The binder covered a patch of β-strands and connecting loops on the histone acetyltransferase Rv0428c-like SH3 domain-containing protein of Microbacteriaceae, a surface where nonpolar side chains lay among charged ones. The binder itself was a 120-residue nanobody. Nothing here was measured; every structure and every outcome was computed.

Target sequence: MSSAAAAAARFVTEAAIGTRVVVRRTIEGGVTDAVGYLRACGPVDCVVETKRGLVTIVLAEIVAAKEVPPPPAPRAPRHPFAD

Starting binder, numbered sequentially along the chain: DVQLVESGGGLVQAGGSLRLSCAASGFTFRDYVMYWGRQAPGKGREWVSFIMSYSTTAAYASSVKGRFTISRDNAKNTLYLQMNNLKPEDTALYYCAKLGTTPDELSDSWGQGTQVTVSS

The predicted pose of the binder on its target:
């Protein structure tokens, strides 16, 4: 595991549950990102709740990870066609 | 092939308890995050609780936290859900699942389910 990948896995294992994260991991043919809320982390994997559902991410396959900042505080929704 | 067979459902009055079991075969059970989901008639599926591989770490949907307890017995390839203080809104088909690596049902494996009906 590279130094950068080791740091990414460490970030995921040390982040508080509920932290909004992006986790990039290897897959066949490239890499993919999971974006969502960290719900649990074990010794070999973690679970992120994405908008499409829960996903298991193997820690050894992580190549990058970081906290995703919360979006700006929501304003009252504006109707998209009221402008 | 992956097989997941749920049992322990039934009719119970509000405030009561049930314990669900899920017998797993066809894969190395201890290597996978396992979860319970549920689906009420005419509604989408929702996850209820999951338990990590190789640890006792578990997570719960807010609607069941403090009332439900997930556990696993890796020697018996069995997943459990202890459900206490049941409410009518807990009425659903409960299924166990092997959590996949993509965020959709296509990568998950799940059983046929066991019905839980909570009368008021």
């Amino acid at each position: 595991m590279s130094s950068a990948a080791a740091a990414a896995a460490r970030f995921v294992t040390e982040a508080a549950i509920g932290t909004r994260v992006v986790v990039r991991r290897t897959i066949e043919g490239g890499v993919t990102d999971a974006v969502g809320y960290l719900r649990a982390c074990g010794p070999v994997d973690c679970v992120v709740e994405t908008k499409r559902g829960l996903v298991t991410i193997v820690l050894a396959e992580i190549v990058a990870a970081k906290e995703v900042p919360p979006p700006p505080a929501p304003r009252a929704p504006r109707h998209p066609f009221a402008d | 092939d992956v097989q997941l067979v749920e049992s322990g459902g039934g009719l119970v009055q509000a405030g009561g308890s049930l314990r669900l079991s899920c017998a797993a075969s066809g894969f190395t059970f201890r290597d996978y995050v396992m979860y319970w989901g549920r689906q009420a008639p005419g509604k989408g599926r929702e996850w209820v609780s999951f338990i990590m591989s190789y640890s006792t770490t578990a997570a719960y949907a807010s609607s069941v936290k403090g009332r439900f307890t997930i556990s696993r017995d890796n020697a018996k390839n069995t997943l459990y859900l202890q459900m206490n203080n049941l409410k009518p809104e807990d009425t659903a088909l409960y299924y166990c699942a092997k959590l996949g690596t993509t965020p959709d049902e296509l990568s998950d494996s799940w059983g046929q389910g066991t019905q839980v009906t909570v009368s008021s």

In the starting model, binder Val33 (CDR1), Phe50 and Met52 (CDR2) and Leu99 (CDR3) gathered around target Val47. Hydrogen bonds joined binder Trp47, Ser53, Gly100 and Thr101 to target Glu49, Asp45, Thr56 and Arg25, respectively.

## Variant 1: M52R+T102Y+P103T

Binder Met52 lay against target Ala40, Cys41, Asp45, Cys46 and Val47. In CDR3, Thr102 grazed target Leu54 and Val55, and Pro103 rested on target Thr50 and Arg52. With M52R+T102Y+P103T, the binder was predicted to bind far less avidly. No reliable pose emerged. Burying a charge at position 52 may have been costly, but the three changes could not be separated.

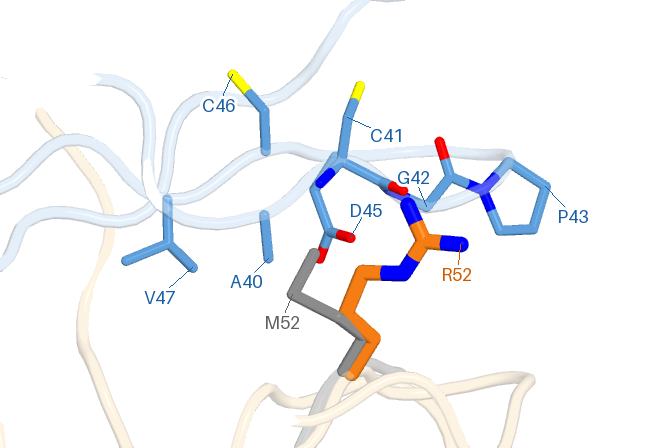
M52R laid onto the earlier pose near target Ala40, Cys41 and Val47, with the old side chain gray, the new one orange and target residues blue. These views use one predicted model apiece and draw its polar contacts as dashes; the text goes by what most predictions agree on, which may be fewer bonds.

## Variant 2: V33Y

Binder Val33 touched target Val47. The predicted consequence of V33Y was greatly weakened binding. The variant could not be placed with confidence, perhaps because an aromatic ring overfilled a space suited to valine.

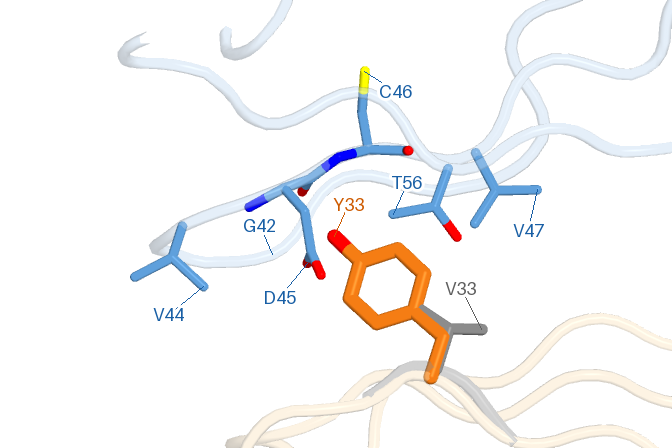
V33Y laid onto the earlier pose, near target Asp45, Val47 and Thr56.

## Variant 3: T101S

Binder Thr101 hydrogen-bonded through its backbone to target Arg25. The T101S variant was predicted to associate about as readily as the incumbent, still the starting design, and was not kept. Serine made the same bond, so the threonine methyl group appeared dispensable.

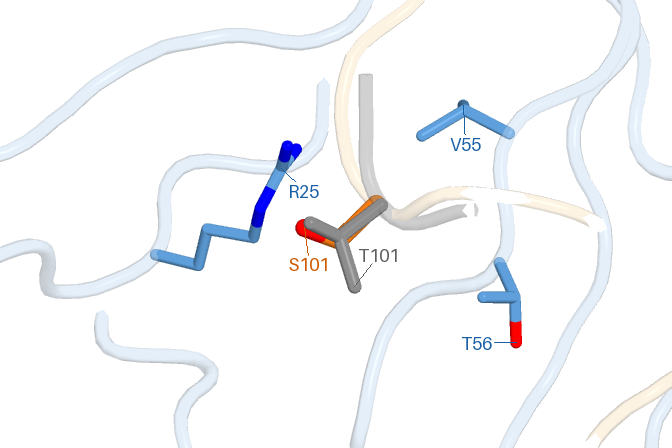
T101S with target Arg25, Val55 and Thr56.

## Variant 4: M52L

Binder Met52 spanned target Ala40, Cys41 and Asp45 through Val47. With M52L, the binder was expected to bind more avidly, and it became the incumbent. Leucine packed on target Ala40 and Cys41. Being less flexible than methionine, it may have paid less to settle there.

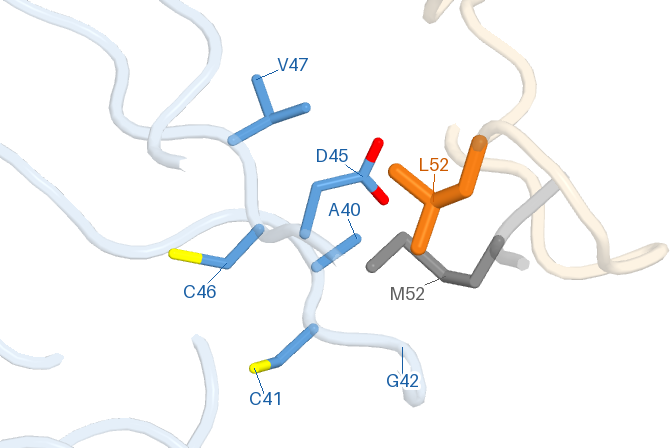
M52L with target Ala40, Cys41 and Val47.

## Variant 5: L99E+T102I+P103N

Binder Leu99 covered target Val47 and Leu54 through Thr56, Thr102 brushed target Arg25, Leu54 and Val55, and Pro103 met target Thr50. The computed consequence of L99E+T102I+P103N was much weaker binding. The pose shifted: Glu99 kept only target Thr56, the other new residues skimmed target Ile27, and binder Gly100 and Thr101 lost their backbone hydrogen bonds. A carboxylate on a nonpolar patch was a plausible cause, though it was not tested alone.

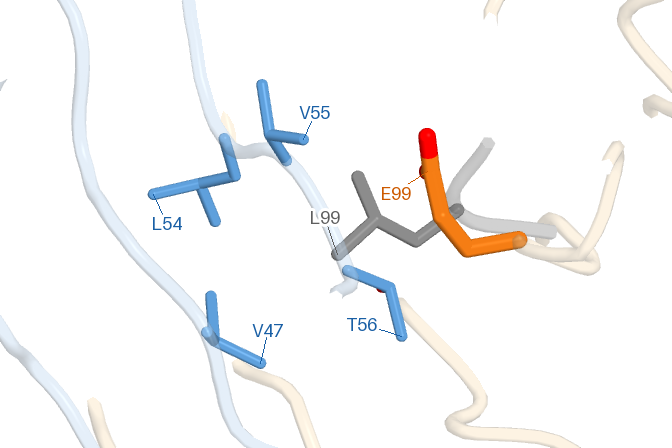
L99E with target Val47, Leu54, Val55 and Thr56.

## Variant 6: T57N

Binder Thr57, in CDR2, scarcely reached target Ala40. The T57N variant was predicted to associate less readily than the incumbent. Asparagine gained a hydrogen bond to the backbone of target Cys41, which possibly did not repay the cost of stripping water from both partners.

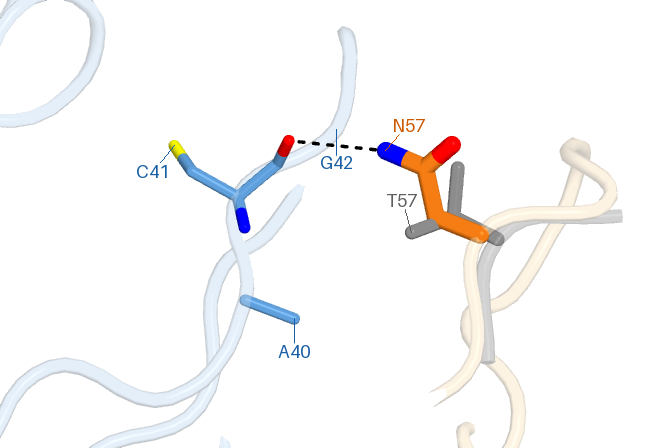
T57N with target Ala40, Cys41 and Gly42.

## Variant 7: F50V

Binder Phe50 pressed on target Arg39, Ala40, Val47 and Leu54. With F50V, the modelled binder bound more avidly, and the change was carried forward. Valine retained only target Leu54, while binder Ala59 now reached target Arg39. The ring had probably held the neighbouring surfaces apart.

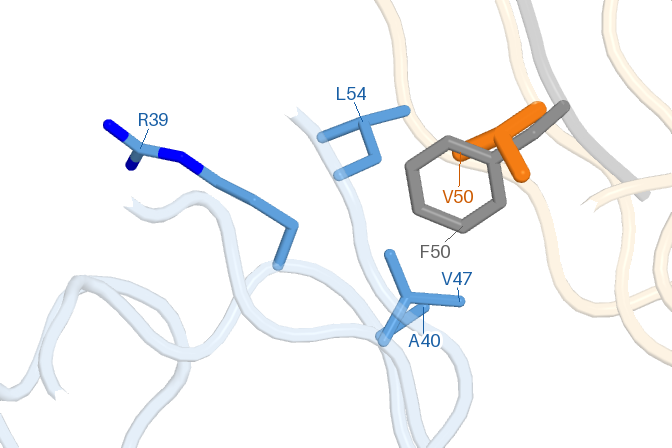
F50V with target Arg39, Ala40, Val47 and Leu54.

## Variant 8: L52I+D104E+D108N

In the incumbent, Leu52 touched target Ala40, Cys41 and Val47. In CDR3, Asp104 lay against target Arg52, and Asp108 had no lasting contact. The predicted consequence of L52I+D104E+D108N was strengthened binding, and all three were kept. Ile52 packed on target Ala40, Cys41 and Cys46, Glu104 formed a salt bridge with target Arg52, and Asn108 stayed free. Nearby, binder Val50, Thr101 and Pro103 gained packing, while Leu99 lost some. Glutamate's longer reach may have helped, but its share was not isolated.

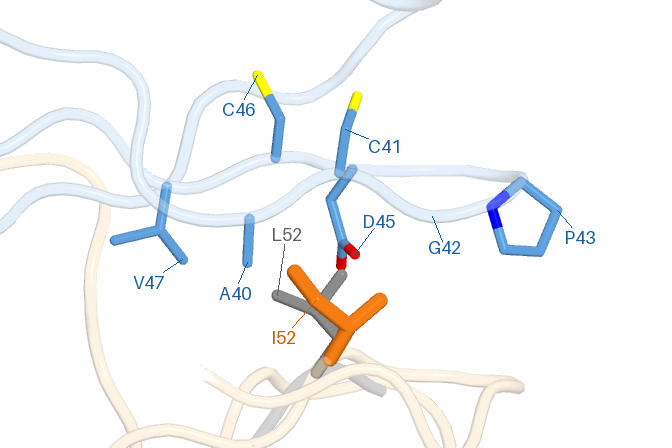
L52I with target Ala40, Cys41, Cys46 and Val47.

## Variant 9: A59Q

Binder Ala59, in CDR2, sat against target Arg39. The A59Q variant was computed to associate far less readily than the incumbent. Glutamine added a hydrogen bond to that arginine's backbone, but binder Val33 and Thr101 stopped packing on target Thr56, and Val50 left target Val47. The longer side chain seemed to act as a wedge.

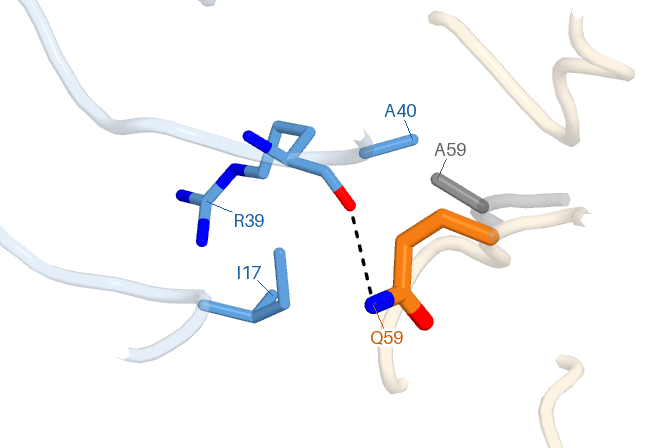
A59Q with target Ile17, Arg39 and Ala40.

## Variant 10: A59W

The same alanine, beside target Arg39, became tryptophan. With A59W, the binder was predicted to bind far less avidly. The indole covered target Ile17, Arg39 and Ala40, yet binder Trp47 lost its hydrogen bond to target Glu49, and Val50 again left target Val47. Bulk here apparently bought local contact at the centre's expense.

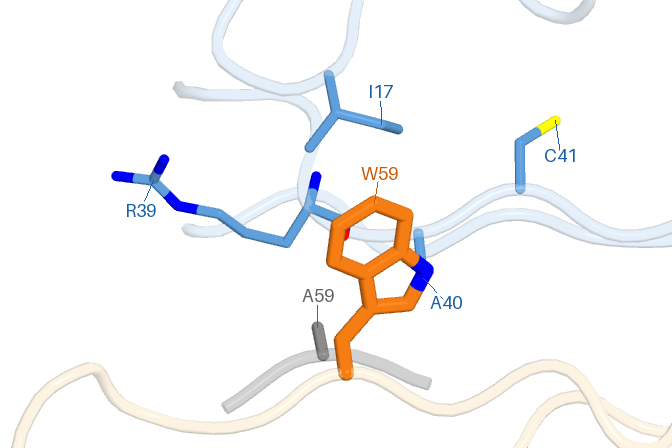
A59W with target Ile17, Arg39, Ala40 and Cys41.

## Variant 11: Y54N

Binder Tyr54, in CDR2, only brushed target Pro43 and Val44 in the incumbent. The expected consequence of Y54N was stronger binding, and this variant took over. Asparagine made no persistent contact with the target, so the contacts did not explain the gain.

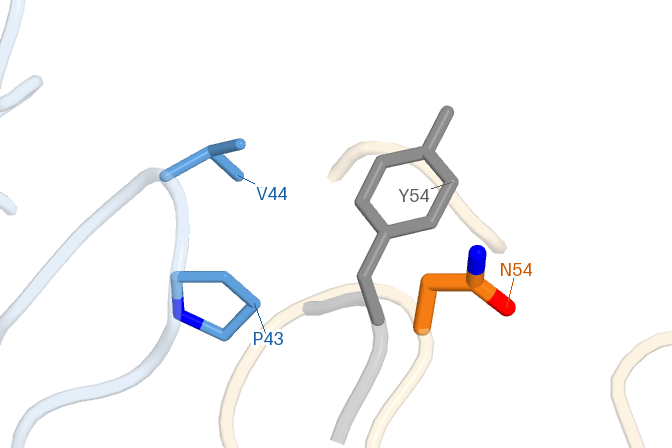
Y54N with target Pro43 and Val44.

## Variant 12: S53K

Binder Ser53 hydrogen-bonded to target Asp45. The S53K variant was predicted to associate much less readily than the incumbent. Lysine formed a salt bridge with that aspartate, but the pose moved, and binder Trp47, Val50 and Ile52 lost packing on target Glu49, Leu54 and Cys41, respectively. The charge was complementary, but the side chain was probably too long.

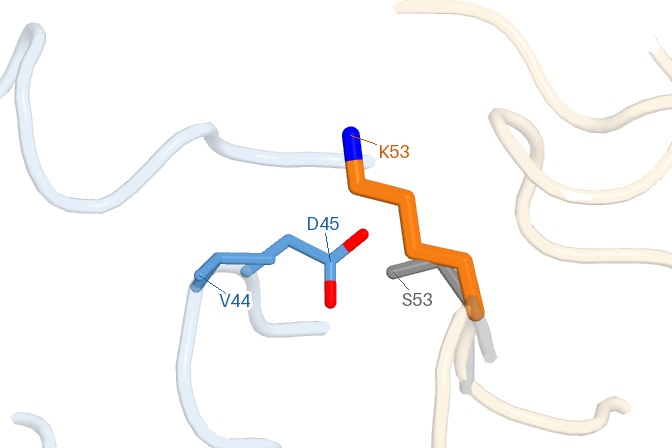
S53K with target Val44 and Asp45.

## Variant 13: T57R+A59G+E104A

Binder Thr57 grazed target Ala40 and Cys41, Ala59 touched target Arg39, and Glu104 paired with target Arg52. With T57R+A59G+E104A, the binder was expected to bind much as before, and the incumbent stayed. Arg57 hydrogen-bonded to the backbone of target Cys41, Gly59 made only faint contact, and Ala104 bonded backbone to backbone with target Leu54. The new bonds may have offset the lost salt bridge.

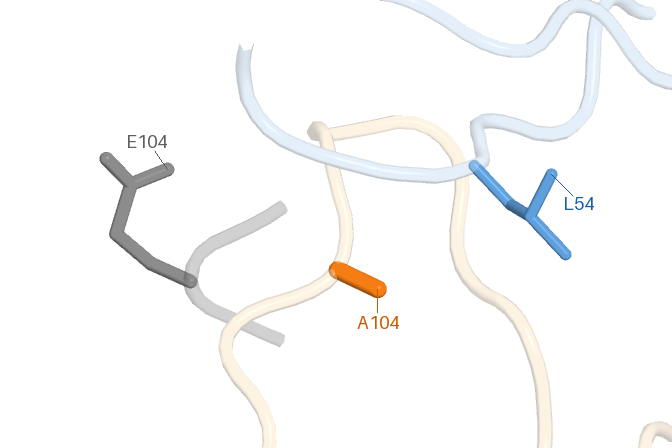
E104A beside target Leu54, with the old binder laid onto the new pose.

## Variant 14: G100V

Binder Gly100 shared a main-chain hydrogen bond with target Thr56. The predicted consequence of G100V was greatly weakened binding. The bond survived, leaving the loss unexplained by contacts. The loop may have needed a backbone conformation that glycine adopts most easily.

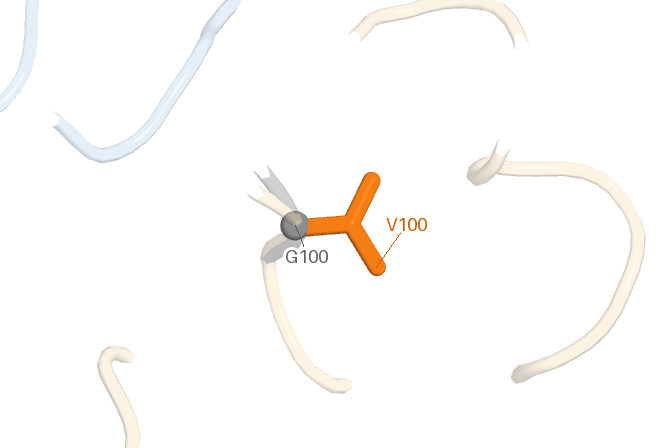
G100V, with no target residue near enough to be drawn.

## Variant 15: I52L

Binder Ile52 lay on target Ala40, Cys41, Asp45 and Cys46. The I52L variant was computed to associate about as readily as the incumbent, which was retained. Leucine kept all of these but Cys46. The isomers seemed interchangeable, suggesting that the gain in variant 8 owed more to D104E, D108N or both.

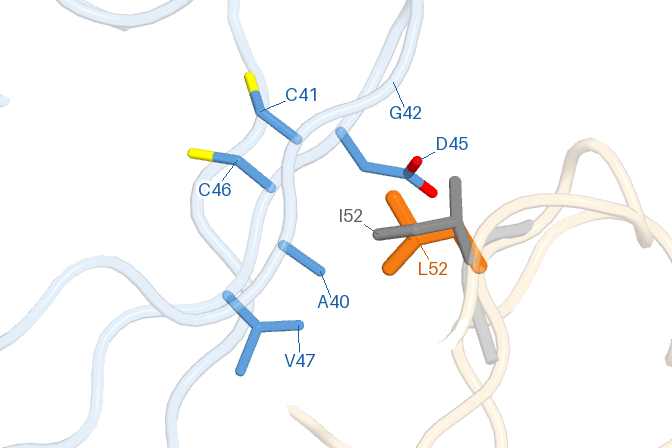
I52L with target Ala40, Cys41, Asp45 and Cys46.

## Variant 16: V50F

Binder Val50 touched target Val47 and Leu54. With V50F, the binder was predicted to bind far less avidly. The ring regained target Arg39 and Ala40, but binder Ala59 lost target Arg39, and Ile52 lost target Cys41. This mirrored variant 7 and supported the inference that phenylalanine crowded its neighbours.

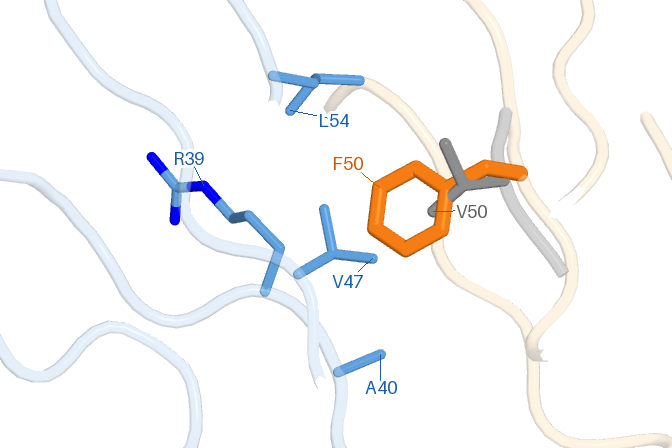
V50F with target Arg39, Ala40, Val47 and Leu54.

## Variant 17: D31L+G100N+T102V

Binder Asp31, in CDR1, skimmed target Asp45, Gly100 bonded to target Thr56, and Thr102 grazed target Val55. The computed consequence of D31L+G100N+T102V was much weaker binding. Leu31 found no stable partner, Asn100 kept the backbone bond, and Val102 brushed target Leu54 and Val55. Binder Glu105 even gained a salt bridge with target Arg52, so contacts gave little explanation. Losing glycine was a suspect, as in variant 14, though the other changes could have contributed.

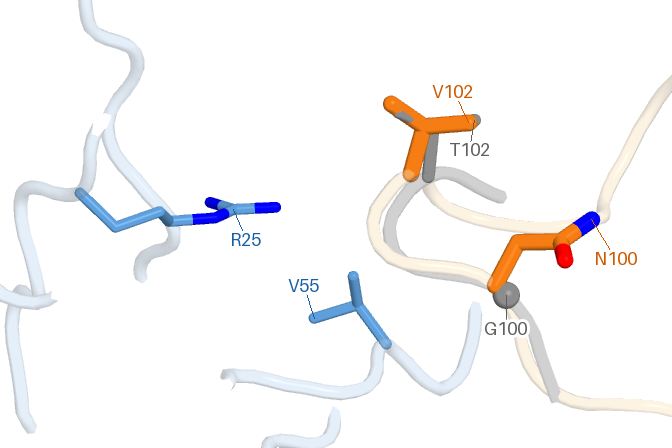
G100N and T102V with target Arg25 and Val55.

## What the target wanted

The best design was variant 11, which carried F50V+M52I+Y54N+D104E+D108N. It was predicted to bind far better than the start, through a confidently modelled interface.

Final binder: DVQLVESGGGLVQAGGSLRLSCAASGFTFRDYVMYWGRQAPGKGREWVSVIISNSTTAAYASSVKGRFTISRDNAKNTLYLQMNNLKPEDTALYYCAKLGTTPEELSNSWGQGTQVTVSS

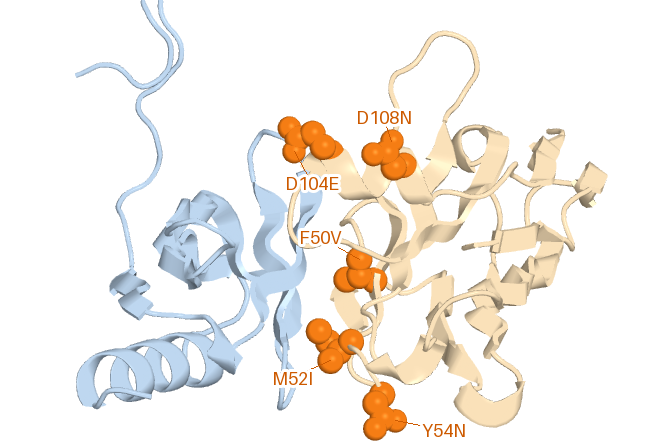
The final complex, with the target pale blue, the binder pale orange and side chains that differ from the start as orange spheres.

The predictions favored modest aliphatic side chains at the centre: binder Val33, Val50 and Leu99 around target Val47 and Leu54, and isoleucine or leucine at binder position 52 over target Ala40 and Cys41. Around them, the favored design kept hydrogen bonds from binder Trp47 and Ser53 to target Glu49 and Asp45, and from the CDR3 backbone to target Thr56 and Arg25. On the binder, position 59 did best small, position 100 as glycine, and position 54 as asparagine rather than tyrosine. Binder Glu104 paired with target Arg52, although that bridge was dispensable alongside other changes.

The predictions disfavored aromatic rings at binder positions 33, 50 and 59, long polar side chains at 53 and 59, and asparagine at 57. Charges at 52 and 99 were suspect, though tried only in combination. A new hydrogen bond or salt bridge was no guarantee of gain, particularly when it disturbed the central packing.